A phenylalanine in a strand near the end of the chain is the most distinctive feature of this site. It offers a broad aromatic face, while its backbone can pair with a strand laid alongside. The protein is a DUF3575 domain-containing protein from Flavobacteriales, and the binder is a 64-residue minibinder. The structures and the effects on binding described here were all computed by predictive models, not measured in a laboratory.

Target sequence: MVFFGLFSSQKVQAQKPNHKRHIIKFDLAPVFVGEFMPYYEYVFKKKISAEIGLGFVTDNYLMNFVQESNNGQTRIQKMGPAFSVAARYYPYIVGDLIYCTAALKYRRYREAYQQFAANGTLEENIEYNQRIIPRLGLGYHRFFDQHFLIDLSVNIGLGFEKEFKQMMATPTSNYFLHFGIGCKLAYAF

Starting design: MSPEERRLRELSERLARRKSAIGQAELLNVVREDGKFKFLVIYFDDDFGFVIQWLSEDQVRAFG

Modelled complex:
């Protein structure tokens, strides 16, 4: 009964393939971490595409609602650039359905926060953070009509982080494991 | 309380003051390696995703 409804929806969604090469996109998922990231994908004839993204990091939109609940520290994320480049392979249909991807994502931002000094006054501290995330992913293009589609993905990456404190001369470096979900709303033409 | 437990508490509190752009890090595990602590943390960041990383005592002390 519920599963029959899903089958019917899939049949309606299974329209003829699109041969459009240009796709502009906006990723809805990183909005929760304060990132505005438009993308552009160019689909080649050989089931391969290139995707670039250029955007910026701003205030953490989601965490602004709960920021006052933090234990004695308030962090304010300041604007910084974000950049992404990726290659994709669509094994079945050019620019459609399942794909795999290899990507490199870069973010730079700074955080300002206030602390009470020993004398009880508020002091502002600034930290800079740079992240570069090579990652691999699997995803899925689903067209609603001839132009609009949703681009869903999951990915895993091994990232590198470099952090500077304004009052310290030596930056800290670290590696991290990243698991992510992409959800892009897109328009092909 | 032992000096080791005091050191662990002090480092854990210093780690809790470090916040990412989306919130506080959660401490998943602490291990001891050659007389030093290592901290495994998880936090939500980057592309609606989770970041998992190990931090050394020296890295925690650098948090300020």
């Amino acid at each position: 009964m519920v599963f029959f409804g899903l089958f019917s929806s899939q049949k309606v969604q299974a329209q003829k393939p699109n041969h459009k090469r240009h796709i502009i996109k906006f990723d809805l998922a990183p909005v929760f971490v304060g990132e505005f990231m438009p993308y552009y994908e160019y689909v080649f004839k050989k089931k391969i595409s290139a995707e670039i993204g250029l955007g910026f990091v701003t205030d953490n939109y989601l965490m602004n609602f709960v920021q006052e609940s933090n234990n004695g520290q308030t962090r304010i994320q300041k604007m910084g650039p974000a950049f992404s480049v990726a290659a994709r392979y669509y094994p079945y249909i050019v620019g459609d359905l399942i794909y795999c991807t290899a990507a490199l994502k870069y973010r730079r931002y700074r955080e300002a926060y206030q602390q009470f000094a020993a004398n009880g006054t508020l002091e502002e501290n600034i930290e800079y953070n740079q992240r570069i995330i090579p990652r691999l992913g699997l995803g899925y293009h689903r067209f609603f009509d001839q132009h609009f589609l949703i681009d869903l993905s999951v990915n895993i990456g091994l990232g590198f982080e470099k952090e500077f404190k304004q009052m310290m001369a030596t930056p800290t470096s670290n590696y991290f494991l990243h698991f992510g979900i992409g959800c892009k709303l897109a328009y092909a033409f | 309380m032992s000096p080791e437990e005091r050191r662990l508490r002090e480092l854990s509190e210093r780690l809790a003051r470090r916040k990412s752009a989306i919130g506080q890090a959660e401490l998943l595990n602490v291990v001891r390696e050659d007389g030093k602590f290592k901290f495994l943390v998880i936090y939500f960041d980057d592309d609606f995703g989770f970041v998992i990383q190990w931090l050394s005592e020296d890295q925690v002390r650098a948090f300020g």

The phenylalanine is the target's Phe179. In the starting model, binder strand 3 ran beside it: binder Phe50 and Ile52 formed backbone hydrogen bonds with the target's Phe179 and Leu177, and Ile52 also packed against Phe179. Nearby, binder Asp45, Asp46 and Asp47 faced a basic patch that included the target's Lys105, Arg107 and Arg131. Binder Phe44 and Phe48 covered apolar ground around the target's Ala29, Phe32 and Val33. This design was the first reference.

### Phe48→Tyr

Phe48, in binder strand 3, packed against the target's Ala29 and Phe32. The swap kept the ring and added a hydroxyl. Predicted affinity was lower, and the reference stayed as it was. The new side chain was not placed reliably, so its contacts are unknown; a polar group in apolar surroundings may have been the cost.

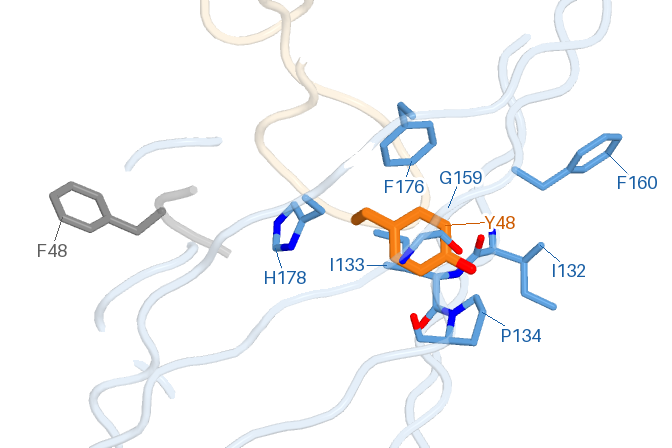
Phe48→Tyr, laid onto the earlier design's pose, with the old side chain in gray, the new one in orange and target residues, including Ile133, Phe176 and His178, in blue. The close-ups each come from a single predicted structure, whose polar contacts are dashed; some don't hold up in repeat predictions, and the text doesn't count them.

### Phe48→Leu with Ile52→Met

The next candidate changed two residues of strand 3. Phe48 had the contacts just described; Ile52 paired through its backbone with the target's Leu177 and packed on Phe179. The pair came out behind in the prediction and was not kept. Neither new side chain had a dependable position. Loss of the aromatic ring at 48 may have contributed, but the two swaps cannot be separated.

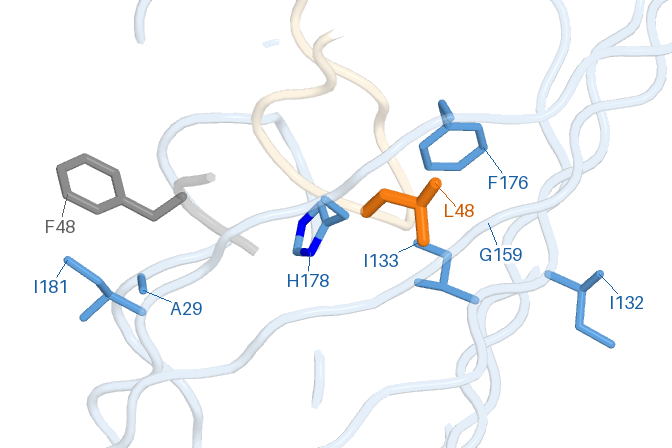
Phe48→Leu, laid onto the earlier design's pose, near the target's Ala29, Phe176 and Ile181.

### Gln53→Arg

Gln53, further along strand 3, packed on the target's Phe176. Replacing it with arginine was predicted to be beneficial, and this candidate became the reference. Arg53 formed a salt bridge with the target's Glu161 and packed on Asn174 and Phe176. Elsewhere, Asp47 gained a backbone hydrogen bond to the target's His178, while Tyr43 lost its hydrogen bond to Arg131. The likeliest reason for the gain is the new positive charge facing an acidic residue.

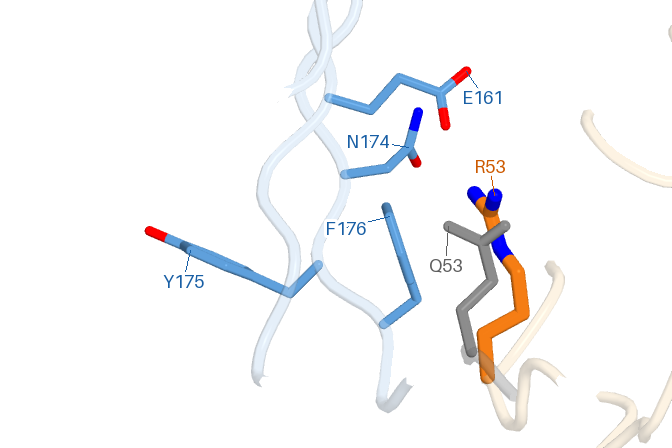
Gln53→Arg, with the target's Glu161, Asn174, Tyr175 and Phe176.

### Asp45→Gln with Gly64→Arg

Asp45, in strand 2, made a salt bridge with the target's Arg131. Gly64, at the binder's end, came only marginally near the target's Asn71. With both replaced, the candidate was expected to be a weaker binder, and the reference was retained. The model gave no trustworthy position for either new residue. Glutamine carries no charge to offer Arg131, which may explain part of the loss, though Arg64 could also have played a role.

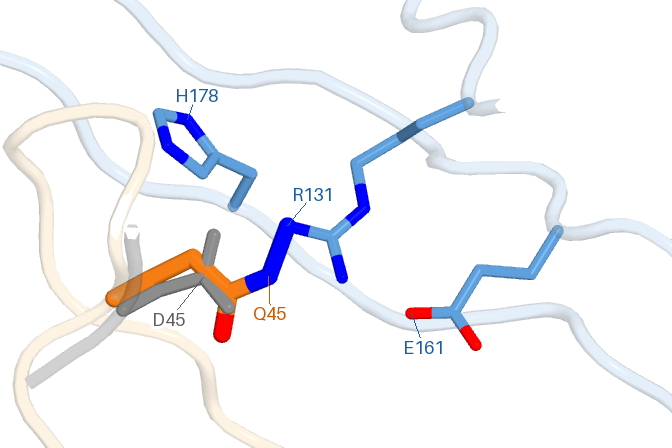
Asp45→Gln, near the target's Arg131, Glu161 and His178.

### Phe44→Arg with Phe50→Tyr

Phe44, in strand 2, packed on the target's Val33, and Phe50, in strand 3, paired by backbone with Phe179. This double swap was predicted to be strongly deleterious and was dropped. New contacts could not be assigned. A charged arginine is a poor substitute for an apolar ring beside valine, which may have hurt, but the contribution of Tyr50 remains unresolved.

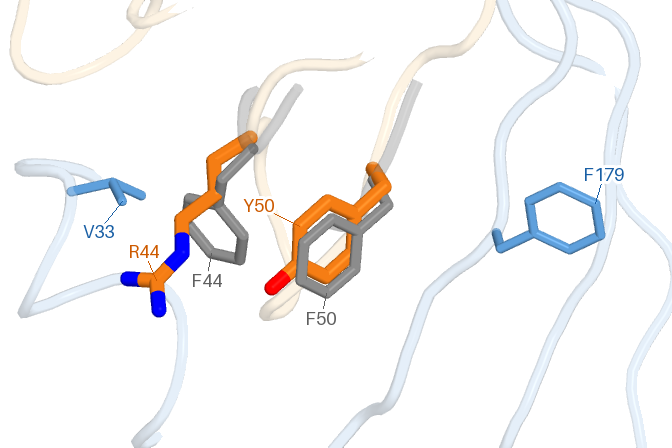
Phe44→Arg and Phe50→Tyr, with the target's Val33 and Phe179.

### Gly23→Gln with Asp46→Glu

Gly23, in a loop, made a backbone hydrogen bond to the target's Gln67. Asp46, in the loop after strand 2, made a salt bridge with the target's Lys78 and hydrogen bonds to Asn60 and, through its backbone, Arg107; it also lay near the like-charged Glu111. Predicted affinity was much lower with both changed, so the reference stood. The modelled placement was too uncertain to read. Glutamate keeps the charge but is longer, so fit rather than charge may have suffered at 46; the glycine swap may equally be responsible.

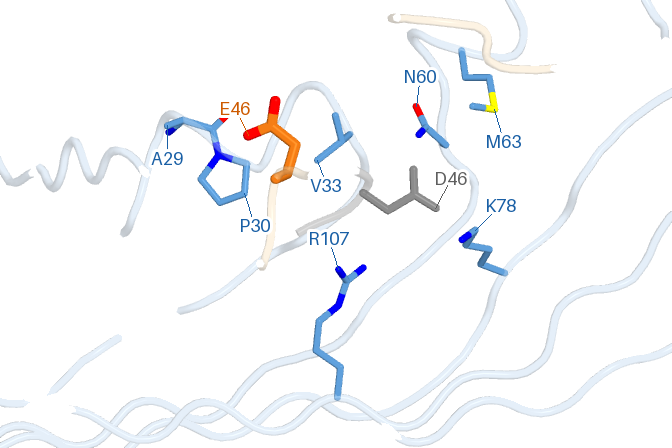
Asp46→Glu, laid onto the earlier design's pose, near the target's Asn60, Lys78 and Arg107.

### Lys19→Val

Lys19, in helix 1, made only marginal contact with the target's Gln67. Its replacement by valine was predicted to be neutral and was not carried forward. Val19 had no lasting contact with the target. With so little interaction at this position in that pose, there was probably little to lose.

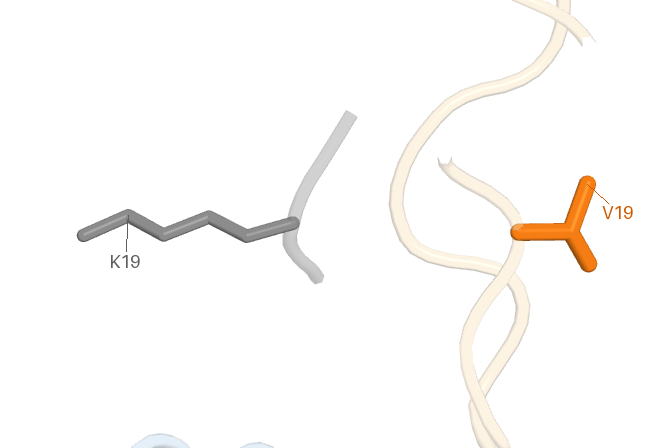
Lys19→Val, with the old binder laid onto the new pose and no target residue close enough to be drawn.

### Arg14→Leu

Arg14, also in helix 1, had no stable contact with the target. Exchanging it for leucine left predicted affinity essentially unchanged, and the reference was kept. Leu14 made no stable contact either, although Asp47 no longer packed on the target's Lys105. The position probably lies outside the working interface.

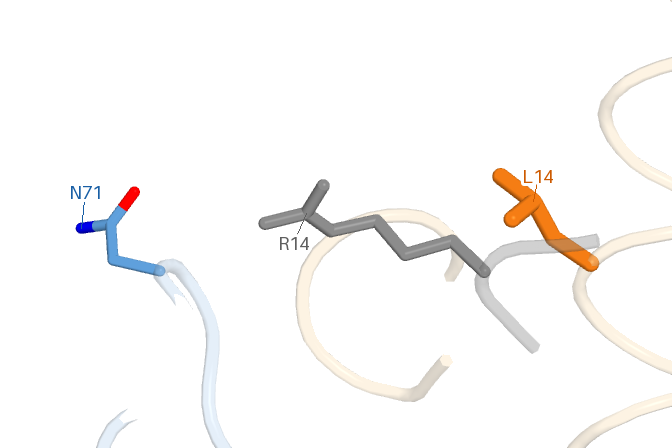
Arg14→Leu, with the target's Asn71.

### Phe48→Met

In the current reference, Phe48 packed on the target's Ala29, Pro30 and Val33. Methionine is apolar but has no ring. The candidate came out behind in the prediction, leaving the reference in place. Met48 could not be positioned with confidence. A flexible, non-aromatic chain may fill this apolar area less well than phenylalanine.

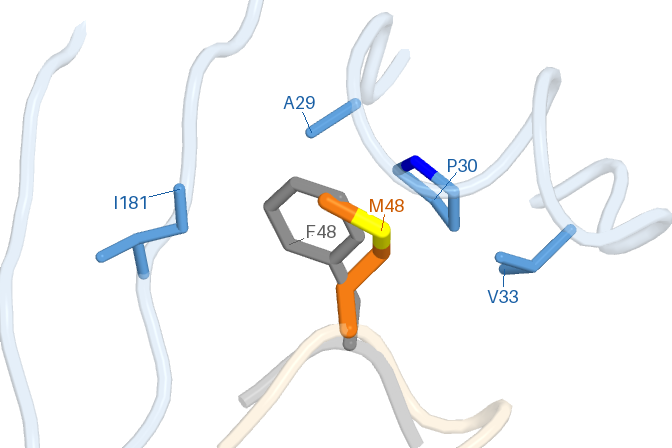
Phe48→Met, with the target's Ala29, Pro30, Val33 and Ile181.

### Ile22→Thr with Leu55→Phe

Neither Ile22, in the loop after helix 1, nor Leu55, at the end of strand 3, had a steady contact with the target. Together the swaps were expected to give a far stronger binder, and both entered the reference. Thr22 only grazed the target's Leu62 and Met63, and Phe55 touched nothing steadily. The pose, however, shifted: Arg18 in helix 1 now packed on and hydrogen bonded to the target's Tyr113 and made a salt bridge with Glu127. These contacts may account for the gain, but which swap brought them about was not shown.

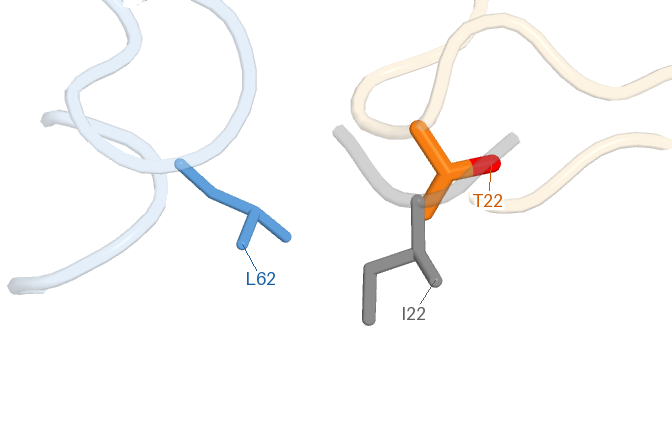
Ile22→Thr, with the target's Leu62.

### Thr22→Leu with Asp46→Arg

Thr22 still grazed the target's Leu62 and Met63. Asp46 now packed on Val33 and made salt bridges with Lys78 and Arg107. Changing both was predicted to be severely deleterious, and the reference did not move. Arg46 formed a salt bridge with the target's Glu111 and a backbone hydrogen bond to Arg107, but the pose shifted and Arg18 lost its contacts with Tyr113 and Glu127. A positive charge among basic residues may have disfavored the earlier arrangement, though Leu22 could share the blame.

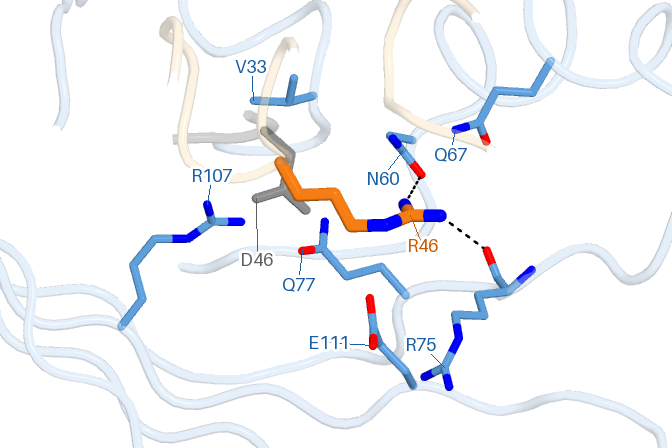
Asp46→Arg, with the target's Val33, Arg107 and Glu111 among the residues drawn.

### Thr22→Ile with Arg53→Lys

The first swap restored the starting residue at 22. The second shortened the side chain at 53, where Arg53 bridged to the target's Glu161, hydrogen bonded to Asn174 and packed on Phe176. The candidate fell far behind in the prediction and was set aside. Lys53 kept the salt bridge and the packing but not the hydrogen bond. Arg18 lost its contacts with Tyr113, and Lys19 its salt bridge with Glu163. Because charge survived at 53, the losses in helix 1 may matter more, but the swaps remain entangled.

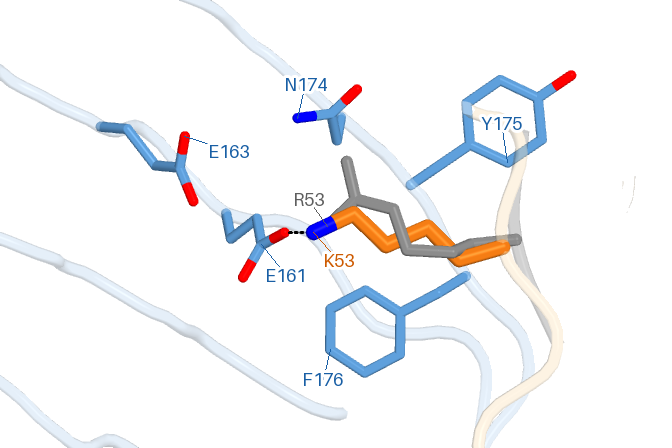
Arg53→Lys, with the target's Glu161, Glu163, Asn174, Tyr175 and Phe176.

### Lys19→Ile with Phe50→Trp

In this reference, Lys19 made a salt bridge with the target's Glu163, while Phe50 kept its backbone pairing with Phe179. Predicted affinity dropped sharply when both were replaced, and neither swap was adopted. No reliable new contacts emerged. Isoleucine cannot answer the charge of Glu163, a plausible cause that this pair alone could not prove.

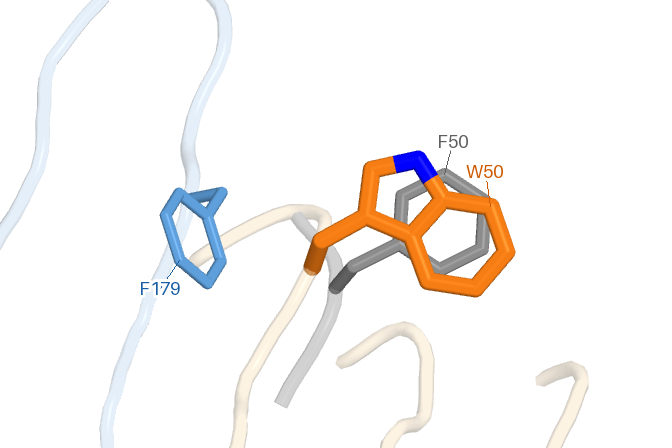
Phe50→Trp, laid onto the earlier design's pose, with the target's Phe179.

### Phe50→Trp with Phe55→Leu

Here Trp50 was combined with a return to the starting leucine at 55, a position without steady target contact. The combination was predicted to be neutral, and the reference was left alone. Trp50 retained the backbone pairing with the target's Phe179 and also packed on it; Leu55 touched nothing steadily. Two aromatic residues can pack well, but here the extra contact brought no predicted gain.

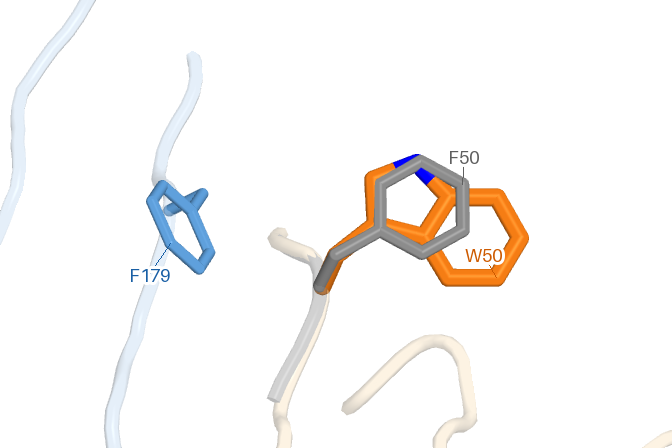
Phe50→Trp, in the candidate that also carried Phe55→Leu, with the target's Phe179.

### Ala21→Glu with Phe50→Leu

Ala21, in the loop after helix 1, packed on the target's Val33 and made a backbone hydrogen bond to Asn60. Phe50 was again paired with Phe179. The double swap was expected to bind far more weakly, so it was rejected. The model could not fix either side chain. A larger, charged residue in place of alanine beside valine may have been unfavorable, but Leu50 cannot be excluded as a cause.

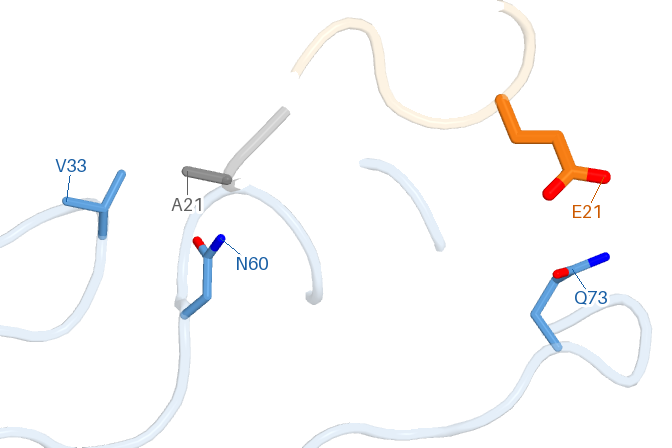
Ala21→Glu, laid onto the earlier design's pose, with the target's Val33, Asn60 and Gln73.

### Asp47→Met with Val51→Ile

Asp47, in the loop before strand 3, made salt bridges with the target's Lys105 and Arg107 and a backbone hydrogen bond to His178, despite lying near the like-charged Glu35. Val51 packed on Phe176 and His178. Their joint replacement was predicted to be highly deleterious, and the reference persisted. The new contacts were unresolved. Methionine removes the charge that met two basic residues, probably a substantial loss, although Ile51 was not tested separately.

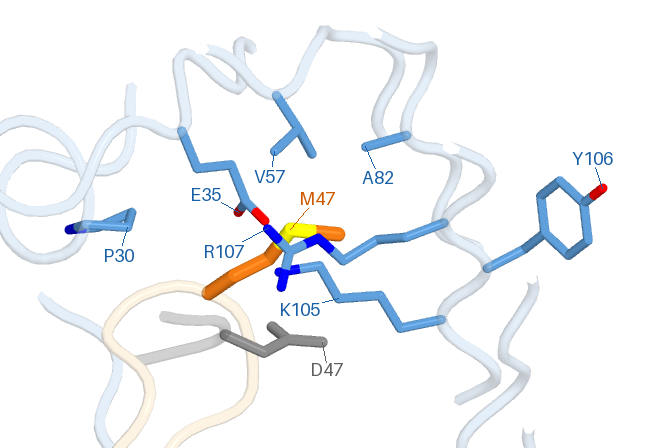
Asp47→Met, laid onto the earlier design's pose, with the target's Glu35, Lys105 and Arg107 among the residues drawn.

### Arg18→Ile

Arg18, in helix 1, packed on and hydrogen bonded to the target's Tyr113 and made a salt bridge with Glu127. Isoleucine in its place made the candidate a much weaker binder in the prediction, and arginine was retained. Ile18 had no steady contact with the target. An apolar side chain cannot replace the salt bridge, which probably explains much of the loss.

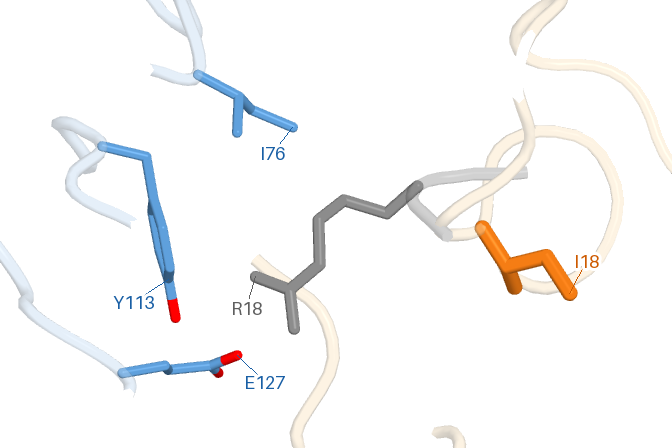
Arg18→Ile, with the target's Ile76, Tyr113 and Glu127.

### Phe50→Trp alone

The tryptophan swap was also tested by itself, against a Phe50 that paired by backbone with the target's Phe179. It was predicted to be neutral, so the reference kept phenylalanine. Trp50 preserved the pairing and added packing on Phe179, while Arg18 gained a salt bridge with Glu111. The contacts do not explain why these additions brought no predicted benefit.

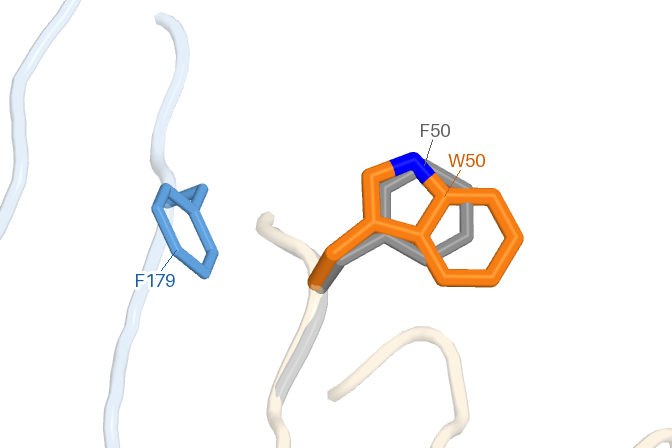
Phe50→Trp, with the target's Phe179.

### The resulting design

The best design overall was the last reference, which differed from the start by Gln53→Arg, Ile22→Thr and Leu55→Phe. It was expected to bind far more strongly than the starting design.

Final design: MSPEERRLRELSERLARRKSATGQAELLNVVREDGKFKFLVIYFDDDFGFVIRWFSEDQVRAFG

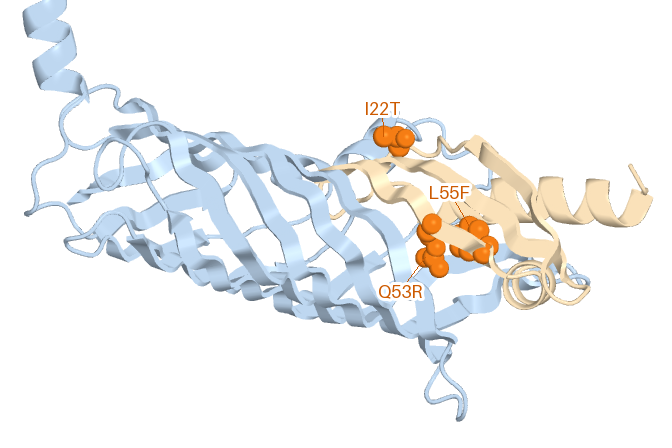
The whole final complex, with the target in pale blue, the binder in pale orange and the side chains that differ from the start as orange spheres.

### What this target wants from a binder

The predictions favored a strand laid along the target's Leu177 and Phe179, flanked by charges that complement each side of the site. At binder position 48 they favored phenylalanine: tyrosine and methionine were each worse alone, and leucine was worse in a pair. Position 50 accepted tryptophan as readily as phenylalanine; tyrosine and leucine there appeared only in pairs that did badly.

Arginine suited position 53, facing the target's Glu161, and position 18, facing Tyr113 and Glu127. Lysine at 19 probably mattered once it met Glu163: Ile19 failed alongside a Trp50 that was neutral alone, whereas Val19 had been harmless in the earlier pose.

Aspartates at 45, 46 and 47 matched the target's basic residues. Every replacement there did worse, but always with a second swap, so their individual worth is unproven. Threonine at 22 appears preferable to isoleucine or leucine, again on evidence from pairs, while Phe55 seems dispensable, since restoring leucine beside Trp50 cost nothing.

The predictions therefore advise against removing positive charge from helix 1 where it meets acidic residues, against losing negative charge beside the basic patch, and against polar or non-aromatic substitutes for Phe48.